Researcher: How does a binder hold on to a helical surface crowded with arginines, with little exposed hydrocarbon beside them? That is the problem for this 91-residue minibinder against the Halobacterial output domain-containing protein from Halobacteriales.

The target is: MGGETLRRAGIRLEEASETVENGLISKRLARLADQCRSLADRDPDADQLARLETTIRSASRRLDGDVAVTVRRAGQDVVVYRDQRE

The starting binder is: SNEEKLEKLREAVAELVKKYPGKKELISILKRAVGKIDDLLTKGKATPSEVFTILDDAEEAVIEQNSKDAAANAVMDLLIAFAPFFLNYFN

The predicted pose of the binder on its target:
Amino acid sequence: MGGETLRRAGIRLEEASETVENGLISKRLARLADQCRSLADRDPDADQLARLETTIRSASRRLDGDVAVTVRRAGQDVVVYRDQRE
Amino acid sequence: SNEEKLEKLREAVAELVKKYPGKKELISILKRAVGKIDDLLTKGKATPSEVFTILDDAEEAVIEQNSKDAAANAVMDLLIAFAPFFLNYFN
């Protein structure tokens, strides 16, 4: 029931994947979006969430402008979700 | 079985080696990822988090090659397909 924050992160990552011009980065963002949505239904552990956040943050460093902001917000959603679970 | 999935993965890598013989660095990324997953499965230590980490690191390495050709796309596509293939990592 508490997975809506992760689903929101997934939506943001999917939007970013549709916006970026670099096809490899787009594919990675889409995979991360799928991961967020899948984990939202499965009560992920702290290691999975920490790893997901790290990967999203790393992906954002390769971006700029509005799309980078969008990806960083998705990372913040993961942090919020993890904090809510603690 | 995870052994059957790993064998399918090895077959996919072999096909990419045939298709892109001159793309040594990209193929090396794939082979290294396969080797790490094989190691974890052989030792009985494969967890979803560890498989995710291996695949994510490989994806980052492909992007770092700064190659946008067909080979880089094929390698990325294969890496992305791996996660749901093992241990029902996402379902």
């Amino acid at each position: 029931m508490g997975g809506e924050t992760l689903r929101r992160a997934g939506i943001r990552l999917e939007e970013a994947s549709e916006t970026v011009e670099n096809g490899l980065i787009s594919k990675r963002l889409a995979r991360l979006a799928d991961q967020c949505r899948s984990l939202a239904d499965r009560d992920p552990d702290a290691d999975q969430l920490a790893r997901l956040e790290t990967t999203i943050r790393s992906a954002s460093r390769r971006l700029d402008g509005d799309v980078a902001v969008t990806v960083r917000r998705a990372g913040q959603d993961v942090v919020v979700y993890r904090d809510q679970r603690e | 079985s995870n052994e059957e999935k790993l064998e399918k993965l090895r077959e996919a890598v072999a096909e990419l080696v045939k298709k892109y013989p001159g793309k040594k660095e990209l193929i090396s990324i794939l082979k290294r990822a396969v080797g790490k997953i094989d190691d974890l499965l052989t030792k009985g230590k494969a967890t979803p988090s560890e498989v995710f980490t291996i695949l994510d690191d490989a994806e980052e390495a492909v992007i770092e090659q700064n190659s946008k050709d067909a080979a880089a796309n094929a390698v990325m596509d294969l890496l992305i397909a791996f996660a749901p293939f093992f241990l029902n990592y996402f379902n």

Modeller: The complexes are all computed models, so every outcome is a prediction, not a measurement. Each variant carries substitutions in the binder and is compared with the reference, the best design so far.

Researcher: What about Ser49Arg, Phe52Arg, Ile63Ala and Glu64Leu? On the target, Ser49 grazes Asp47, Phe52 rests on Gln35, Ile63 lies against Leu24, Ile25 and Arg62, and Glu64 pairs with Arg62.

Modeller: The calculation strongly disfavors them and finds no reliable pose. Adding positive charge near arginines while trimming a hydrophobic contact may be responsible.

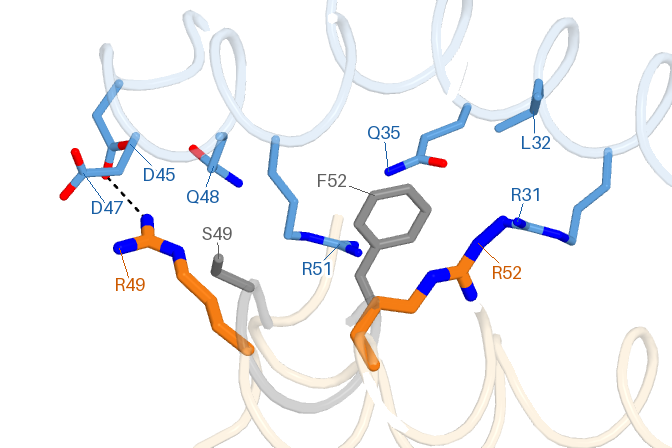
Phe52Arg and Ser49Arg near target Gln35, Asp47 and Arg51, with old side chains gray, new ones orange and target residues blue. Dashes in these pictures mark polar contacts in a single prediction; the text counts only contacts that most of the models share.

Researcher: And Phe52Leu, Glu60Asp, Ile63Met and Ser67Asp? Glu60 forms salt bridges with target Arg28 and Arg62, and Ser67, in a loop, brushes target Leu24.

Modeller: This variant is heavily disfavored, with no dependable placement. Even conservative substitutions may together spoil the fit of the binder's third helix.

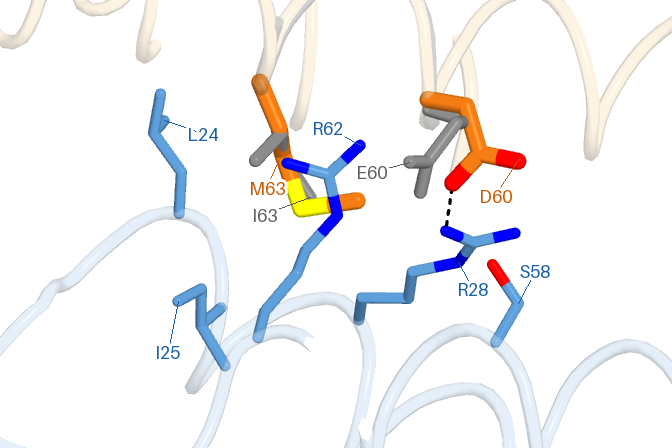
Ile63Met and Glu60Asp beside target Leu24, Ile25, Arg28 and Arg62.

Researcher: What does Asn2Gln do, at a first-helix position with no lasting target contact?

Modeller: The calculation is indifferent, so the reference stays. Glutamine finds no partner either.

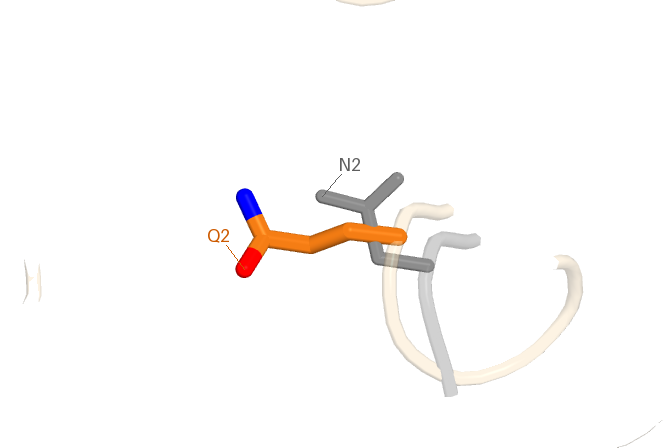
Asn2Gln, with no target residue close enough to draw.

Researcher: How about Glu59Trp, Ile63Tyr, Met76Leu and Tyr89Leu? Glu59 pairs with target Arg31, Met76 covers target Leu24 and Lys27, and Tyr89 has no regular partner.

Modeller: They are strongly disfavored, and no convincing complex emerges. Lost charge pairing and crowding by new rings are both plausible causes.

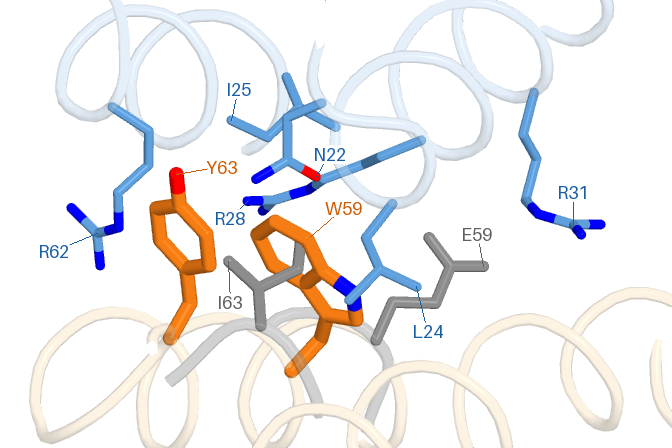
Ile63Tyr and Glu59Trp near target Leu24, Ile25, Arg31 and Arg62.

Researcher: Consider Val13Ala, Asn66Glu, Lys68Pro and Ile80Val. Val13 and Asn66 lack steady contacts, Lys68 skims target Asn22, and Ile80, on the fourth helix, meets target Lys27 and Arg31.

Modeller: The set is disfavored by a wide margin, leaving the pose uncertain. Proline might distort the loop, or smaller side chains loosen packing, but neither effect is isolated.

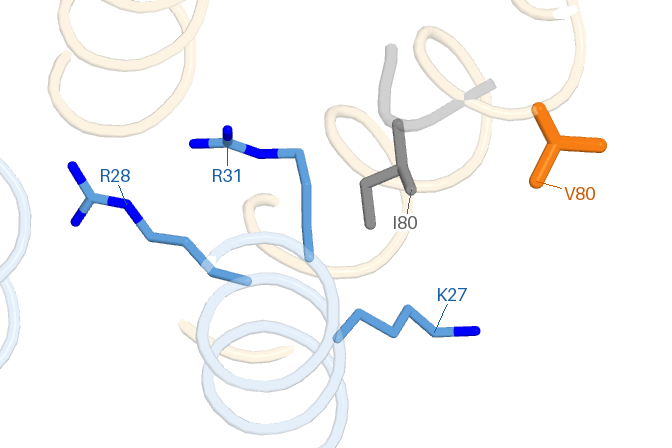
Ile80Val, overlaid on the earlier pose, with target Lys27, Arg28 and Arg31.

Researcher: What if that isoleucine alone changes, as Ile80Leu?

Modeller: That is disfavored. Leucine keeps both partners and adds target Arg28, but binder Asp56 loses its salt bridge to target Arg31 and its hydrogen bond to Thr55, and binder Glu59 stops packing against that arginine. The different branching seems to disturb the neighboring polar network.

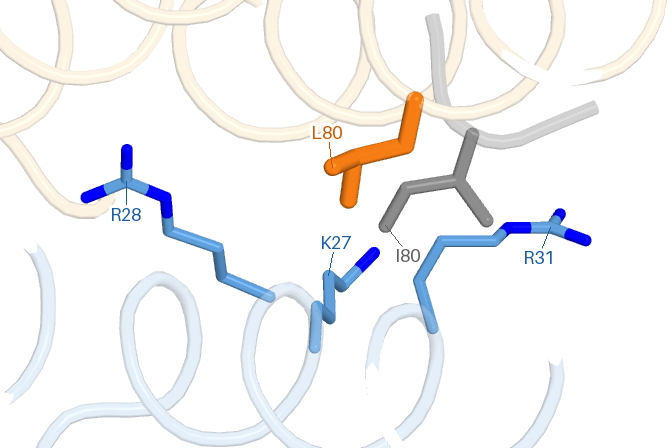
Ile80Leu against target Lys27, Arg28 and Arg31.

Researcher: And Glu60Asp alone, shortening the acid that bridges target Arg28 and Arg62?

Modeller: The calculation disfavors it. Both salt bridges survive, so the contacts offer no clear explanation.

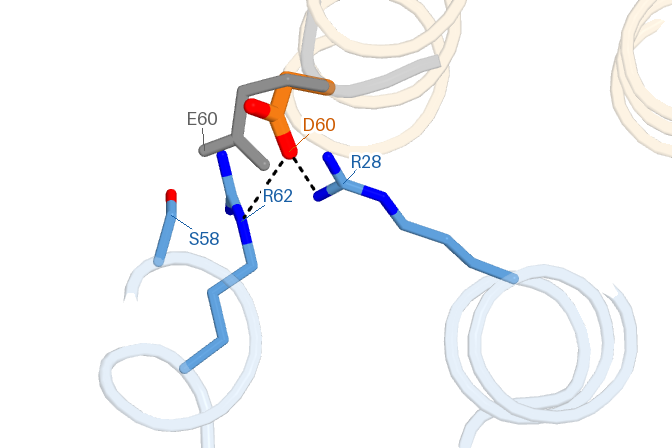
Glu60Asp with target Arg28, Ser58 and Arg62.

Researcher: What of Asn2Gln, Glu25Lys, Ile37Val and Glu64Asp? Only Glu64 engages the target, at Arg62.

Modeller: This variant is favored and becomes the reference, carrying all four substitutions forward. Asp64 keeps the salt bridge and the others remain without steady partners, so the gain cannot be assigned to any one.

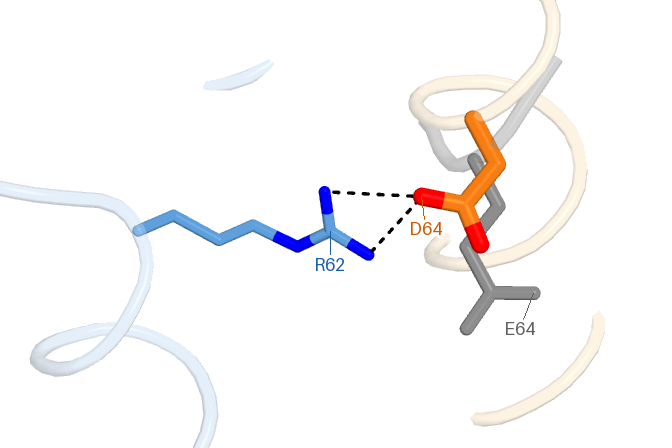
Glu64Asp beside target Arg62.

Researcher: How does Glu59Lys fare? In this reference, Glu59 lies along target Arg28 and Arg31 and pairs with both.

Modeller: It is sharply disfavored, with no trustworthy pose. Putting a positive charge between arginines probably turns attraction into repulsion.

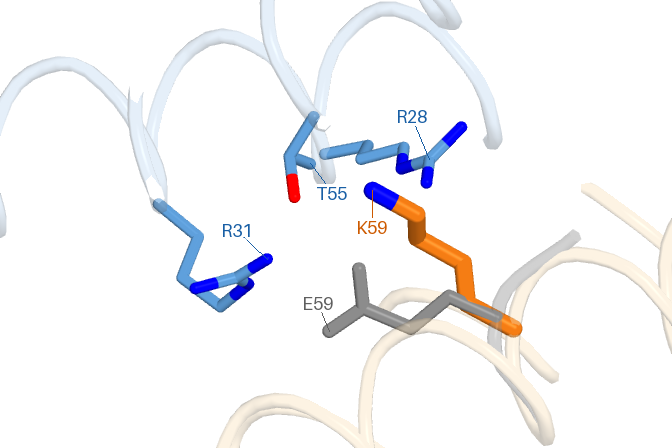
Glu59Lys, overlaid on the earlier pose, with target Arg28, Arg31 and Thr55.

Researcher: Take Glu11Lys, Asp56Glu, Asp77Ser and Ala83Gly. Glu11 has no steady partner on the target, while Asp56 bonds to its Arg28, Arg31, Arg51 and Thr55, Asp77 pairs with its Lys27, and Ala83 touches its Arg31.

Modeller: The calculation strongly disfavors these and cannot place the binder reliably. A longer acid may not fit the Asp56 network, though removing the charge of Asp77 or the methyl of Ala83 could also matter.

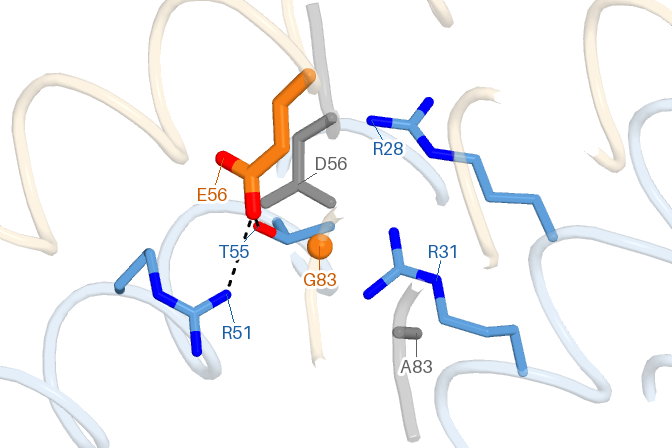
Asp56Glu and Ala83Gly near target Arg28, Arg31, Arg51 and Thr55.

Researcher: And Phe52Gln, Thr53Glu, Glu60Tyr and Asn88Trp? Phe52 now touches target Gln35 and Arg51, Glu60 pairs with target Arg62, and Thr53 and Asn88 hydrogen-bond to target Arg51 and Arg42, respectively.

Modeller: They are heavily disfavored, and the pose is unresolved. Replacing polar partners of arginine with bulky rings may contribute, as may losing the phenyl group.

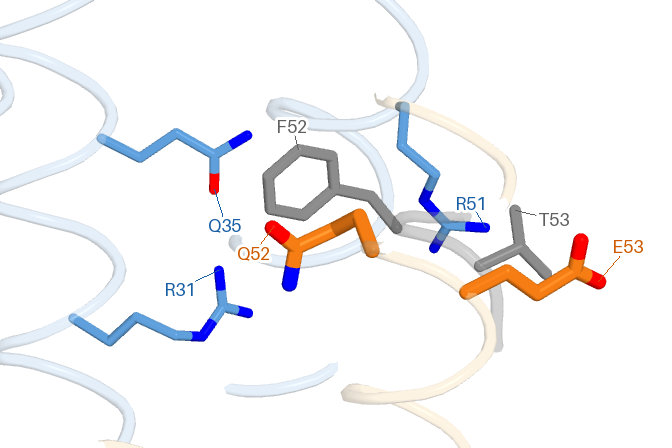
Phe52Gln and Thr53Glu, overlaid on the earlier pose, with target Arg31, Gln35 and Arg51.

Researcher: What about Glu59Lys, Asp64Lys, Asp77Glu and Leu87Phe? The acids pair with target Arg28, Arg31, Arg62 and Lys27, while Leu87 meets target Gln35 and Leu39 and makes a backbone hydrogen bond with Arg42.

Modeller: The combination is strongly disfavored and gives no credible complex. Glu59Lys does that alone, so this says little about the others.

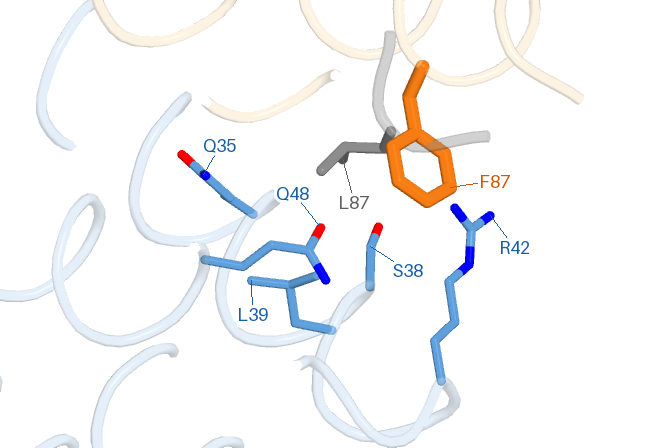
Leu87Phe, overlaid on the earlier pose, with target Gln35, Leu39 and Arg42.

Researcher: What happens with Pro84Ser? This fourth-helix proline has no persistent target contact.

Modeller: The calculation favors it, and Ser84 joins the reference. Serine has no steady partner either, and binder Leu87 loses its backbone bond with target Arg42. Contacts do not explain the gain, but removing a proline may relax the helix.

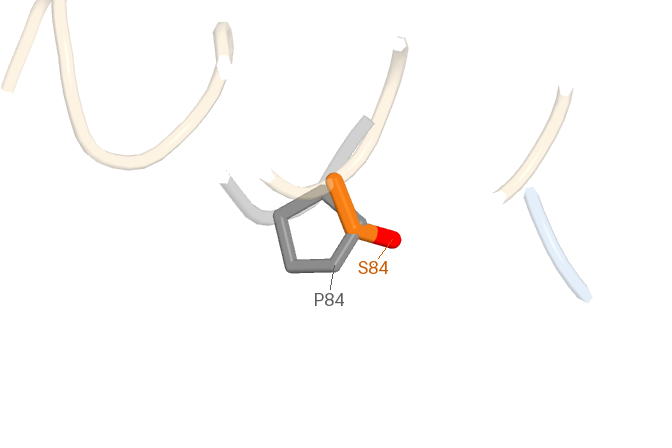
Pro84Ser, with no target residue near enough to show.

Researcher: And Phe52Thr, where the ring now leans on target Arg51?

Modeller: It is disfavored by a large margin. The binder shifts, bringing Thr52 against target Leu24. Binder Asp56 loses its bridge to target Arg51, and binder Asn91 lets go of target Arg42 and Gln48. A small side chain probably cannot hold the alignment as the broad ring does.

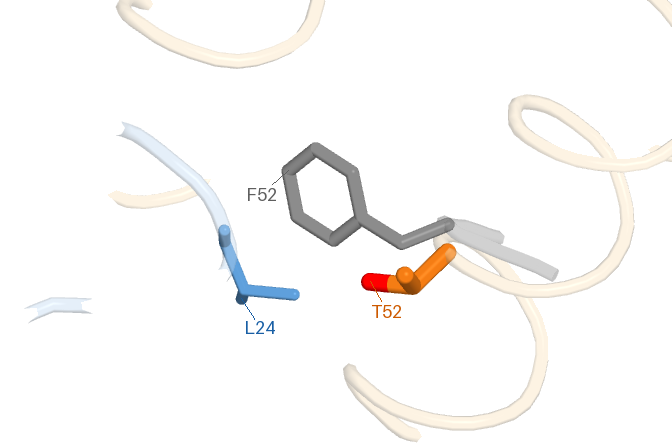
Phe52Thr near target Leu24, with the old binder overlaid on the new pose.

Researcher: How about Leu87Phe by itself? The leucine sits against target Gln35, Ser38 and Leu39.

Modeller: The calculation strongly disfavors it. The ring keeps Gln35 and Leu39 but loses Ser38. Binder Asp77 gains packing against target Lys27, while binder Pro48 and Glu59 lose theirs against target Gln48 and Arg31. The extra bulk may unsettle the wider interface.

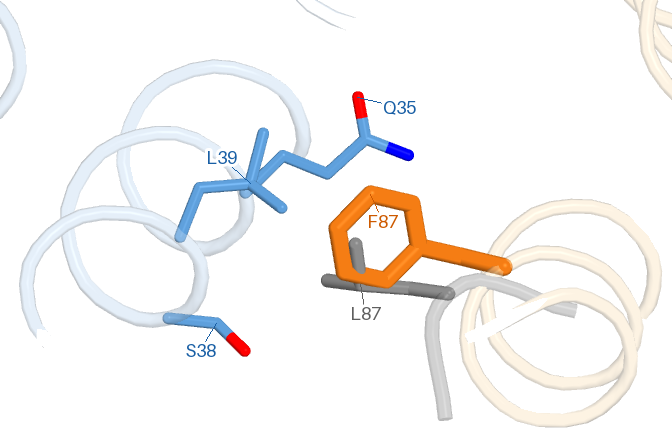
Leu87Phe against target Gln35, Ser38 and Leu39.

Researcher: Suppose Ile63Tyr, Met76Gln, Ile80Val and Leu87Phe come together, changing the nonpolar contacts that run from target Leu24 to Leu39.

Modeller: That is heavily disfavored, with no settled pose. Leu87Phe is already costly alone, and altering the cover over target Leu24 may compound it.

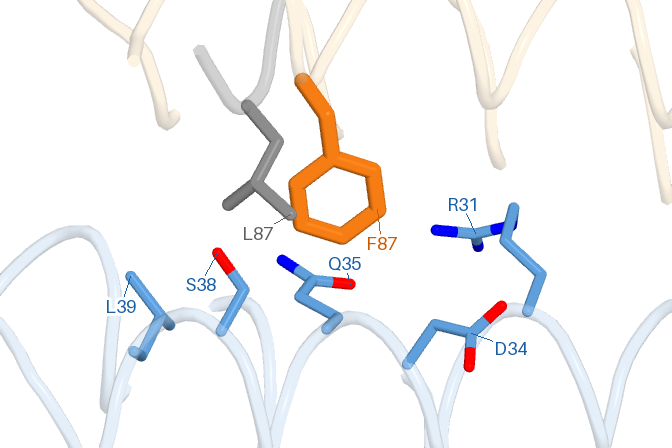
Leu87Phe, overlaid on the earlier pose, with target Gln35, Ser38 and Leu39.

Researcher: And Glu11Lys, Val13Ala, Ile80Val and Leu87Gln? Only Ile80 and Leu87 have steady target contacts, around Arg31 and Leu39 respectively.

Modeller: This variant is disfavored. Val80 keeps target Arg31 but loses Lys27, and Gln87 hydrogen-bonds to target Gln35 and keeps Leu39 but loses Ser38. Reduced packing may outweigh the new bond, though the first-helix substitutions could contribute.

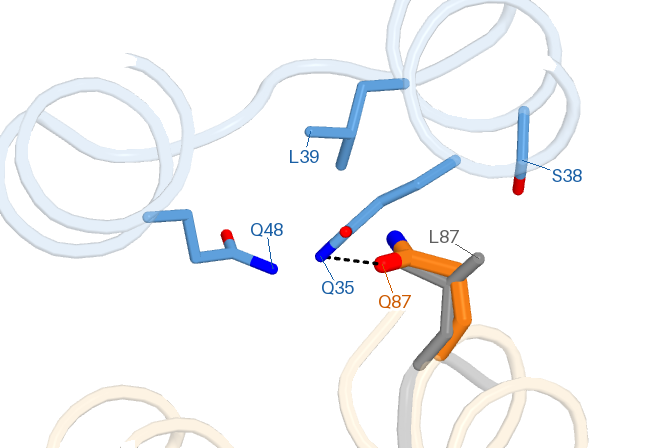
Leu87Gln with target Gln35, Ser38, Leu39 and Gln48.

Researcher: What does Asn88Glu do, where the asparagine now only brushes target Arg42?

Modeller: It comes out about even, and the reference stands. Glutamate forms a salt bridge with Arg42, perhaps offset by the cost of taking both charges partly out of water.

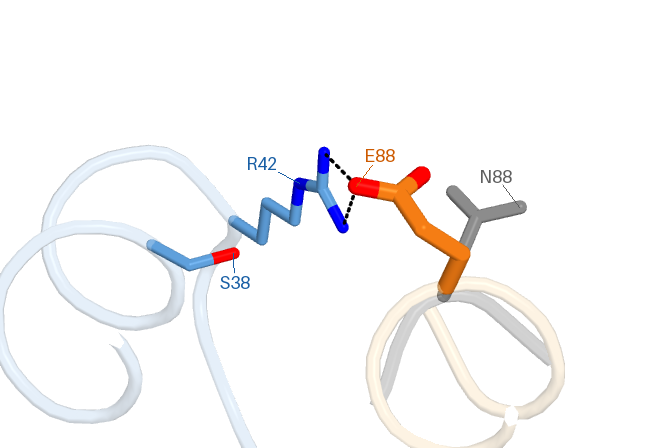
Asn88Glu beside target Ser38 and Arg42.

Researcher: What about Phe52Trp, Ile63Gln, Ile80Tyr and Asn91Asp? On the target, Phe52 touches Arg51; Ile63 touches Leu24, Ile25 and Arg62; Ile80 touches Lys27 and Arg31; and Asn91 touches Arg42 and Gln48.

Modeller: The calculation disfavors them. Trp52 reaches target Gln35, Leu39 and Gln48, Gln63 hydrogen-bonds to target Arg28, Tyr80 bonds to target Asp34 and the Ala30 backbone, and Asp91 pairs with target Arg42. Binder Ser67 and Ala72 settle against target Leu24, while binder Leu87 leaves target Leu39. The new polar bonds may not repay the hydrophobic packing given up.

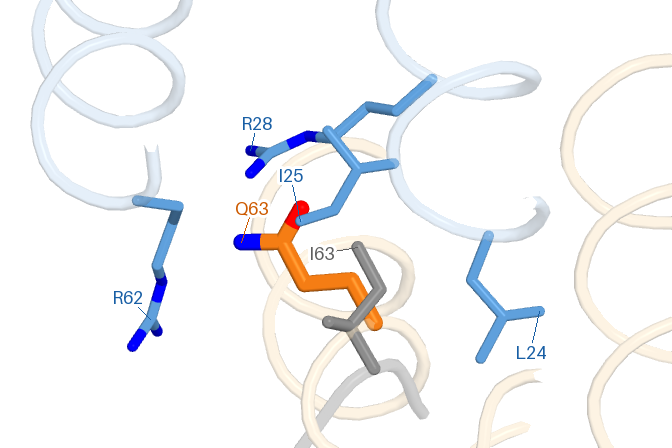
Ile63Gln near target Leu24, Ile25, Arg28 and Arg62.

Researcher: Which design is best overall?

Modeller: The one carrying Asn2Gln, Glu25Lys, Ile37Val, Glu64Asp and Pro84Ser. It is strongly favored over the start, and its interface is predicted with confidence.

Its sequence is: SQEEKLEKLREAVAELVKKYPGKKKLISILKRAVGKVDDLLTKGKATPSEVFTILDDAEEAVIDQNSKDAAANAVMDLLIAFASFFLNYFN

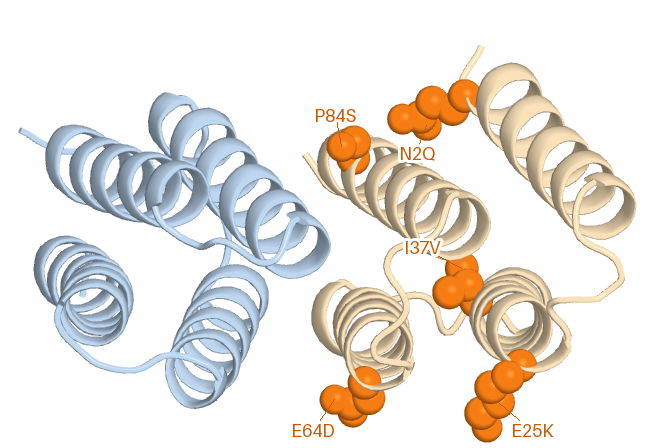
The final complex, target pale blue and binder pale orange, with side chains that differ from the start as orange spheres.

Researcher: So what does this target want from a binder?

Modeller: The predictions favor an acidic third helix, with binder Asp56, Glu59, Glu60 and Asp64 facing target Arg28, Arg31, Arg51 and Arg62, and with Asp77 on the fourth helix meeting target Lys27. Length matters too: position 60 prefers glutamate, while 64 accepts aspartate.

Around those charges, the favored binder keeps closely fitted nonpolar side chains: Phe52 on target Arg51, Ile63 and Met76 over target Leu24, Ile80 along target Lys27 and Arg31, and Leu87 against target Leu39. The evidence for 63 and 76 comes only from combined substitutions. Serine is preferred to proline at 84.

The predictions argue against lysine at 59, threonine at 52, leucine at 80 and phenylalanine at 87, and they give little reason to trade existing packing for extra polar bonds.